The target was large ribosomal subunit protein eL14 from Methanococcus maripaludis.

Target sequence: MAAIEVGRVCIKTLGREAGNTCVIVEVLDKNFVVIDGSVKRRRCNLKHVEPTDKKVDLEKAASTEEVKLALDAAGLL

Starting nanobody, numbered sequentially along the chain: QVQLVESGGGMVQPGGSLRLSCAASGFTFSIYVMSWVRRAPGKGPEWVSTIYWDANRTSYADSVKGRFTISRDNAKNTLYLQMNSLKPEDTALYYCTAAGLTYENRDTLIRIYWGQGTQVTVSS

Predicted complex (target, then binder):
């Protein structure tokens, strides 16, 4: 249902940061993305995130600071 | 086309005052949450203040409480920041931001717009 794309808000489902909110900042291929937000910016297997119905409007190559500001702004709404 | 254009920055002495303005166009200003964010030299962005669409809800960073006042005029699509008792630490590039929701197919899209900033310099 929810498309895998830049700006997709996800929940990390595996590892130390499980339960934390993240955003896809880059789609690498059919199995891997780069995530950031309330997780360390890193490559991540799509099996380890759960996409939500929320998207943030991010520019390509958004910095960690911009991602965190976008998530903070989303929290105000 | 969305635009946020800040103005009113400049150089002032410590203890002085400035009033920043942000003119908005290209979106429905009255349903957006508006904020001021500043970036001091060599530092990342720091949230300053937020005001909701009906102007009843405002909040401020501890570092500016009692000195800065955020306000908005929805009829003029303009956001303001009154800055009093300015300190050298307030020196920064000040950005206007707007955050709102739209619904797109089955997604909630969170839209965030940024201005280009206006420089505030507080020095002797």
């Amino acid at each position: 249902m929810a498309a895998i794309e830049v700006g997709r808000v996800c929940i990390k489902t595996l590892g130390r940061e499980a339960g934390n909110t993240c955003v896809i900042v880059e789609v690498l291929d059919k199995n891997f993305v780069v995530i950031d937000g309330s997780v360390k910016r890193r490559r991540c297997n799509l099996k380890h995130v759960e996409p939500t119905d929320k998207k943030v409007d991010l520019e390509k190559a958004a910095s960690t600071e911009e991602v965190k500001l976008a998530l903070d702004a989303a929290g105000l709404l | 086309q969305v635009q946020l254009v800040e103005s009113g920055g400049g150089m002032v002495q410590p203890g002085g005052s400035l009033r920043l303005s942000c003119a908005a166009s290209g979106f429905t200003f009255s349903i957006y949450v508006m904020s001021w964010v500043r970036r001091a030299p060599g530092k990342g962005p720091e949230w300053v203040s937020t005001i909701y669409w009906d102007a009843n809800r405002t909040s401020y960073a501890d570092s500016v409480k009692g000195r800065f006042t955020i306000s908005r005029d929805n009829a003029k699509n303009t956001l303001y920041l009154q800055m009093n008792s300015l300190k050298p630490e307030d020196t920064a590039l000040y950005y206007c931001t707007a955050a709102g929701l739209t619904y797109e197919n089955r997604d909630t899209l969170i839209r965030i717009y940024w201005g280009q900033g206006t420089q505030v310099t507080v020095s002797s």

None of these binders was made or assayed, so all structures and outcomes are predictions.

## Step 1: Asp107→Tyr

Asp107→Tyr in CDR3 weakened predicted binding relative to the start. The aspartate had formed a salt bridge with target Arg8 and rested against Lys55, whereas tyrosine only grazed target Asp53, and the binder shifted. Lost charge pairing, added bulk or both may have been responsible.

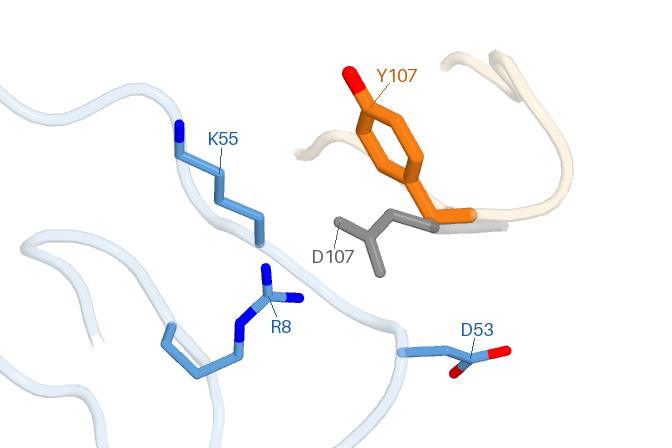
Asp107→Tyr near target Arg8, Asp53 and Lys55, with the old side chain gray, the new one orange and target residues blue. Dashes in these pictures mark polar contacts in a single prediction; the text follows the consensus of the predictions, so the two can differ.

## Step 2: Leu109→Ile

Leu109→Ile in CDR3 left the prediction about level, so the start remained the running best. Both side chains lay against target Lys55, whose long aliphatic stem can plausibly accommodate either isomer.

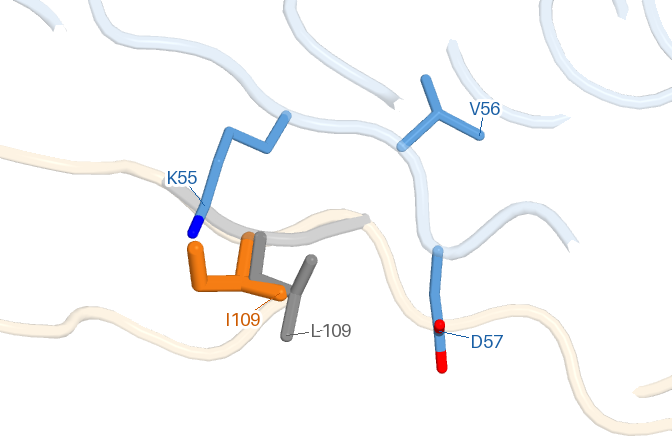
Leu109→Ile beside target Lys55, Val56 and Asp57.

## Step 3: Ala99→Val, Arg106→Gly, Asp107→Glu

The CDR3 substitutions Ala99→Val, Arg106→Gly and Asp107→Glu came out slightly ahead in the prediction and were carried forward. Valine settled against target Ala73, which alanine had only brushed. Glycine gave up the arginine's contact with target Met1, while glutamate kept the salt bridge to Arg8 and stayed near the like-charged Glu5. Better nonpolar packing may have helped, but the pose also moved, and no single substitution could be credited.

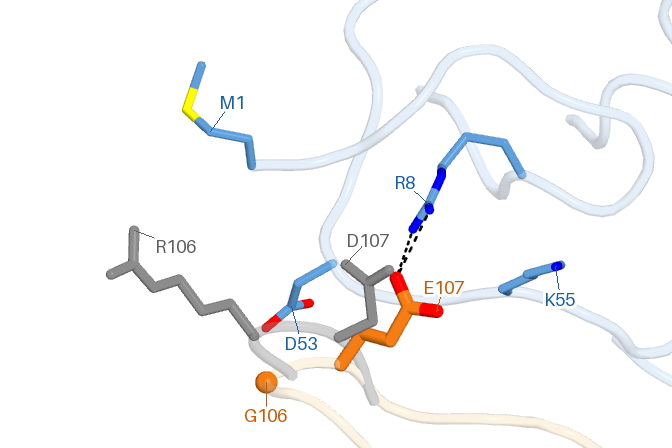
Asp107→Glu and Arg106→Gly with target Met1, Arg8, Asp53 and Lys55.

## Step 4: Ile110→Glu

With Ile110→Glu in CDR3, predicted binding was far weaker than for the new running best. Isoleucine had covered a nonpolar patch formed by target Val56, Ala70 and Ala74, while its backbone hydrogen-bonded to those of Lys55 and Asp57. The variant could not be placed reliably on the target, probably because burying a carboxylate in that patch is costly.

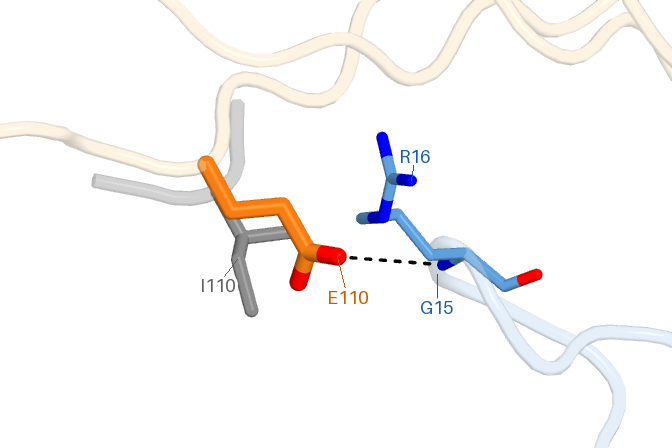
Ile110→Glu near target Gly15 and Arg16, with the old binder overlaid on the new pose.

## Step 5: Arg111→Ala

The modelled interface deteriorated sharply with Arg111→Ala in CDR3, which was discarded. Arginine had made a salt bridge with target Asp57, but alanine found no consistent partner. The binder also moved, losing hydrogen bonds to Glu65 and Asp72 on the target helix. A methyl group was probably too short to support this part of the loop.

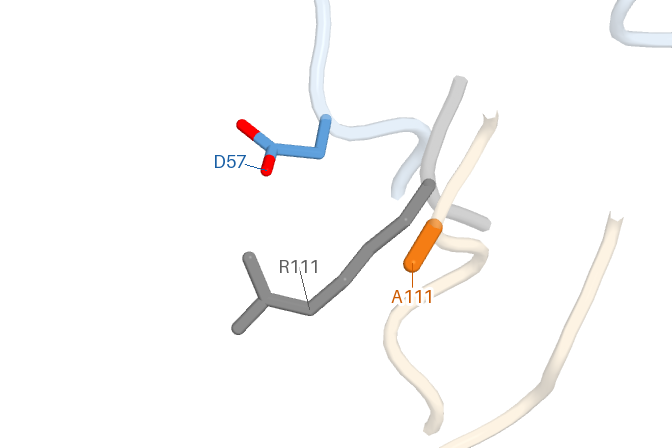
Arg111→Ala opposite target Asp57.

## Step 6: Leu109→Tyr

Leu109→Tyr came out behind the running best in the prediction. Leucine had contacted target Lys55 and Asp57, and tyrosine kept only Lys55. Binder Leu101 and Trp114 also lost their contacts with the target helix, suggesting that the larger ring fitted less comfortably than a compact aliphatic group.

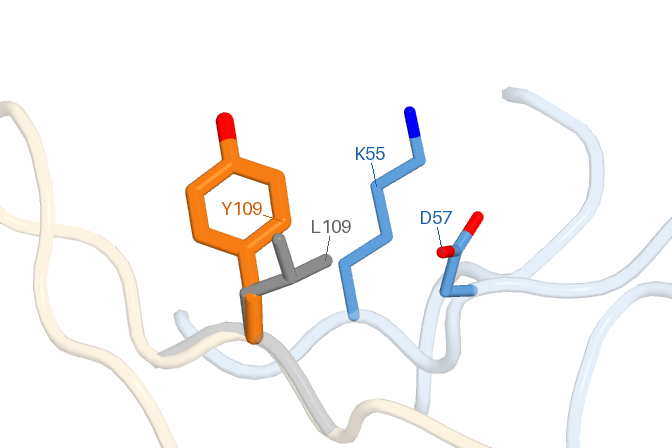
Leu109→Tyr beside target Lys55 and Asp57.

## Step 7: Tyr52→Arg, Leu101→Glu, Arg111→His

Combining Tyr52→Arg in CDR2 with Leu101→Glu and Arg111→His in CDR3 made little difference to predicted binding, and the set was not kept. The hydrogen bond from position 52 moved from the backbone of target Asp72 to that of Ala73. Glu101 only skimmed target Ala74, where leucine had packed, and His111 replaced the Asp57 salt bridge with a faint contact. That bridge therefore seemed dispensable in this combination.

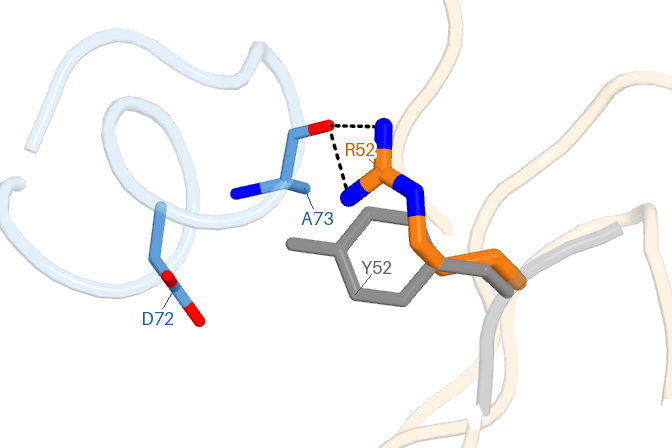
Tyr52→Arg with target Asp72 and Ala73.

## Step 8: Thr108→Phe, Ile110→Tyr, Ile112→Phe

Thr108→Phe, Ile110→Tyr and Ile112→Phe, all in CDR3, fell far behind the running best in the prediction. The backbone hydrogen bonds to target Asp53, Lys55 and Asp57 survived. However, Tyr110 lacked isoleucine's contact with target Ala70, and position 112 moved from target Val56, Glu66 and Ala70 to Leu69 and Ala73 as the binder repositioned. The rings may have been too bulky for the space between strand and helix, though their effects could not be separated.

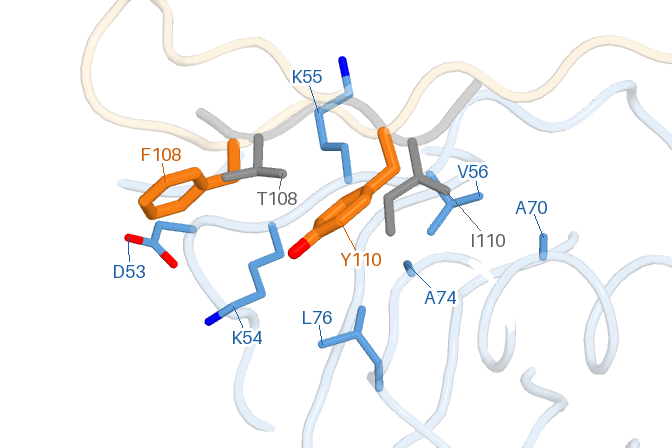
Ile110→Tyr and Thr108→Phe among target residues including Asp53, Lys54, Val56, Ala70 and Ala74.

## Step 9: Glu107→Asp, Leu109→Ile, Ile112→Leu

Predicted binding held steady with Glu107→Asp, Leu109→Ile and Ile112→Leu, leaving the running best in place. Aspartate still paired with target Arg8, and Ile109 still met Lys55. Leu112 exchanged target Val56, Glu66 and Ala70 for Leu69. Each substitution preserved its side chain's chemical character, which may explain the tolerance.

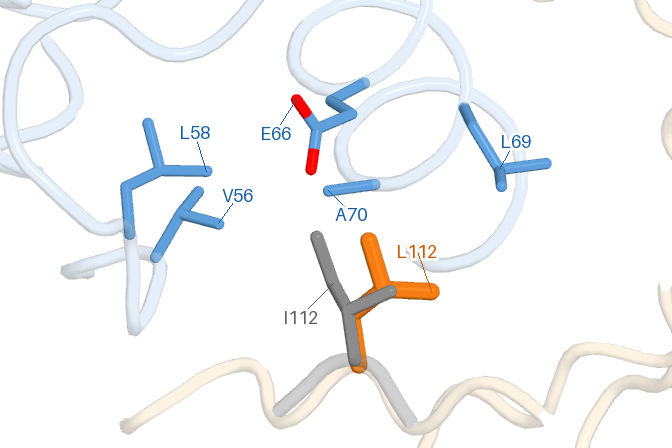
Ile112→Leu with target Val56, Leu58, Glu66, Leu69 and Ala70.

## Step 10: Tyr52→Phe, Ala55→Pro, Arg111→His

Tyr52→Phe and Ala55→Pro in CDR2, together with Arg111→His, roughly tied with the running best in the prediction and were dropped. Lacking the hydroxyl, Phe52 lost the hydrogen bond to the backbone of target Asp72. Binder position 55 had no lasting contact before or after, and histidine again only brushed target Asp57. New helix contacts from binder Val99 and Ile112 may have offset the losses.

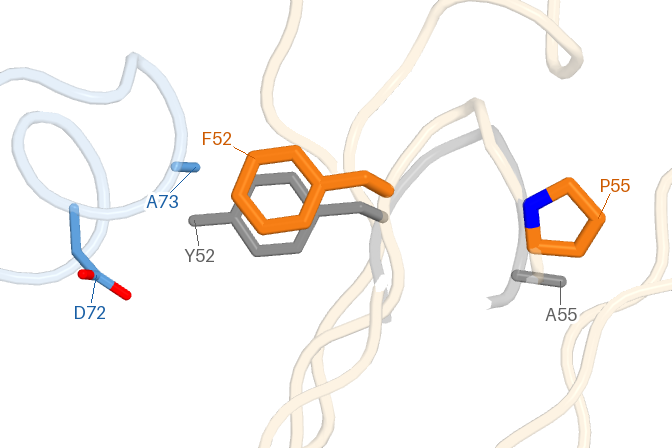
Tyr52→Phe and Ala55→Pro, shown with target Asp72 and Ala73.

## Step 11: Leu109→Asp

Leu109→Asp made predicted binding much weaker and was rejected. Leucine had lain across target Lys55 and Asp57, but with aspartate no dependable binding arrangement emerged. Although an acid beside a lysine can look attractive, this one removed nonpolar surface and may have been repelled by Asp57.

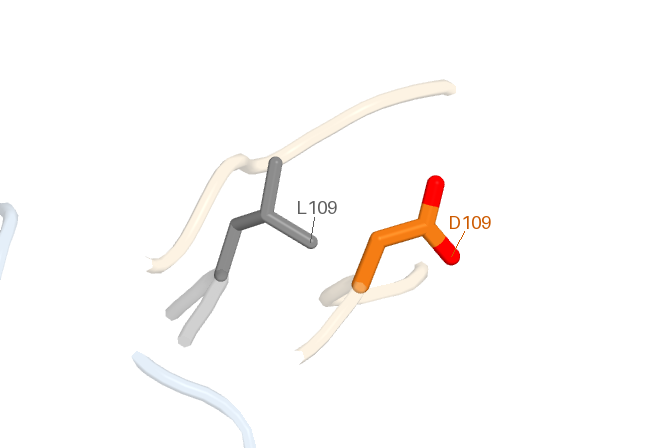
Leu109→Asp, with the old binder overlaid on the new pose and no target residue near enough to draw.

## Step 12: Asn56→Gly, Glu107→Thr, Leu109→Ile

The modelled interface was about as good after Asn56→Gly, Glu107→Thr and Leu109→Ile, so the running best stood. Binder position 56 in CDR2 had no regular partner in either form, and Ile109 stayed on target Lys55. Threonine gave up the salt bridge to target Arg8, hinting that charge loss alone did not explain the tyrosine result in step 1.

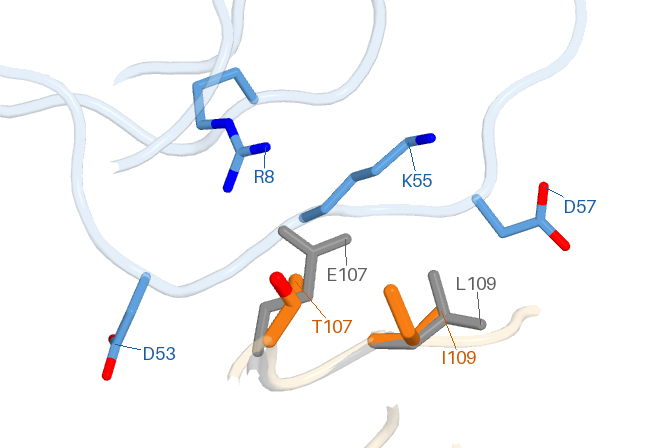
Glu107→Thr and Leu109→Ile with target Arg8, Asp53, Lys55 and Asp57.

## Step 13: Ser35→Tyr, Thr108→Asp, Arg111→Tyr

Ser35→Tyr in CDR1, with Thr108→Asp and Arg111→Tyr, came out about even in the prediction and was not retained. Tyr35 leaned on target Leu69, which serine had scarcely reached, and hydrogen-bonded to Asp72 and the Ala73 backbone. Asp108 kept its backbone bonds and gained a salt bridge to target Lys54, but sat near the negative Asp53. Tyr111 rested on target Asp57 without the former charge pairing. Gains and losses may have cancelled.

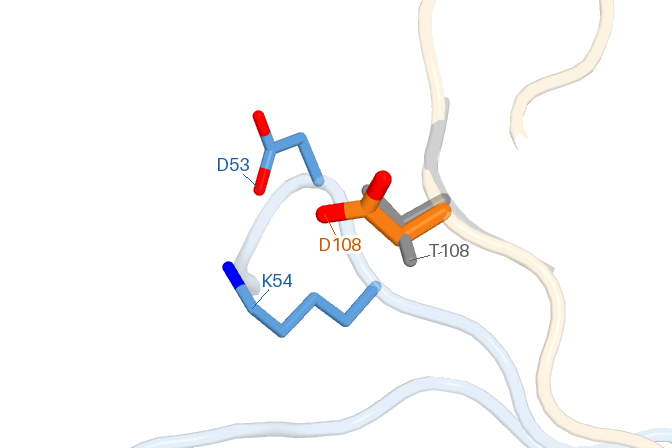
Thr108→Asp beside target Asp53 and Lys54.

## Step 14: Ile31→Thr, Tyr103→Leu, Leu109→Ile

With Ile31→Thr, Tyr103→Leu and Leu109→Ile, the modelled interface improved slightly, giving a new running best. Positions 31 in CDR1 and 103 in CDR3 did not consistently touch the target before or after. Ile109 kept target Lys55 but not Asp57. These contacts did not explain the small gain.

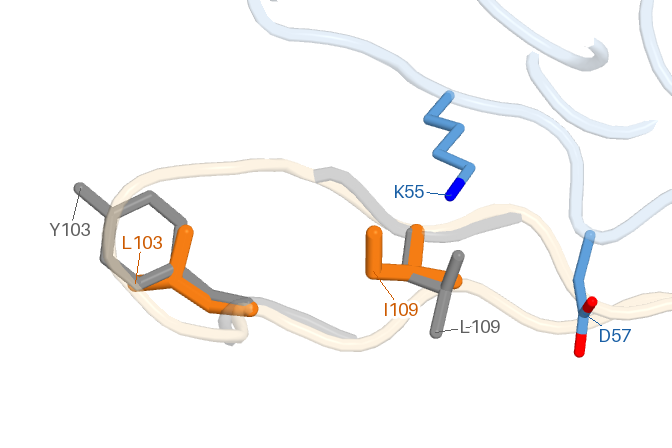
Leu109→Ile and Tyr103→Leu, shown with target Lys55 and Asp57.

## Step 15: Trp53→Gln

Trp53→Gln in CDR2 made predicted binding far stronger and was kept. Neither side chain had a stable target contact, although neighbouring Tyr52 now rested against target Asp72 and no longer bonded to its backbone. Removing the bulky indole may have let CDR2 settle differently, but the contacts left the size of the gain unexplained.

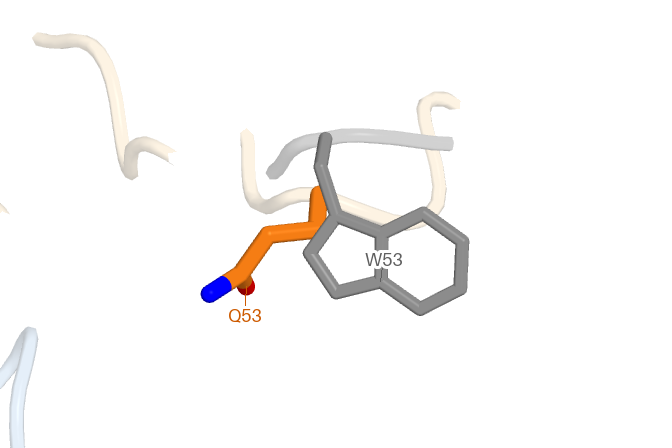
Trp53→Gln, with no target residue close enough to show.

## The resulting design and the target's preferences

The best design overall carried Ile31→Thr, Trp53→Gln, Ala99→Val, Tyr103→Leu, Arg106→Gly, Asp107→Glu and Leu109→Ile. It came out far ahead of the start in the prediction, with a confidently modelled interface.

Its sequence: QVQLVESGGGMVQPGGSLRLSCAASGFTFSTYVMSWVRRAPGKGPEWVSTIYQDANRTSYADSVKGRFTISRDNAKNTLYLQMNSLKPEDTALYYCTAVGLTLENGETIIRIYWGQGTQVTVSS

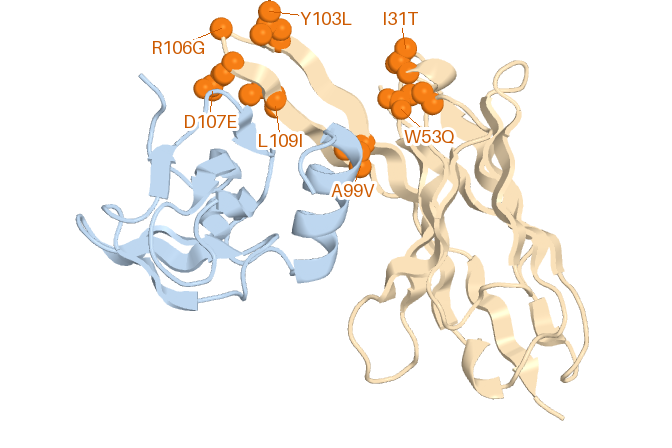
The whole final complex, with the target pale blue, the binder pale orange and side chains that differ from the start as orange spheres.

The predictions favored a CDR3 that ran alongside target residues 53 to 57, paired through the backbones of binder Thr108 and Ile110. Compact aliphatic side chains suited this stretch: leucine or isoleucine at 109 against target Lys55, isoleucine at 110 over Val56, Ala70 and Ala74, and isoleucine or leucine at 112 against the helix. Binder Val33, Pro45, Tyr52, Val99, Leu101 and Trp114 covered more of that helix.

An acid at binder position 107 and arginine at 111 complemented target Arg8 and Asp57, although threonine at 107 and histidine or tyrosine at 111 were tolerated in combinations. Away from direct contact, glutamine was strongly favored over tryptophan at binder position 53. The predictions argued against acids at 109 or 110, alanine at 111, tyrosine at 107 or 109, and aromatic rings placed together at 108, 110 and 112.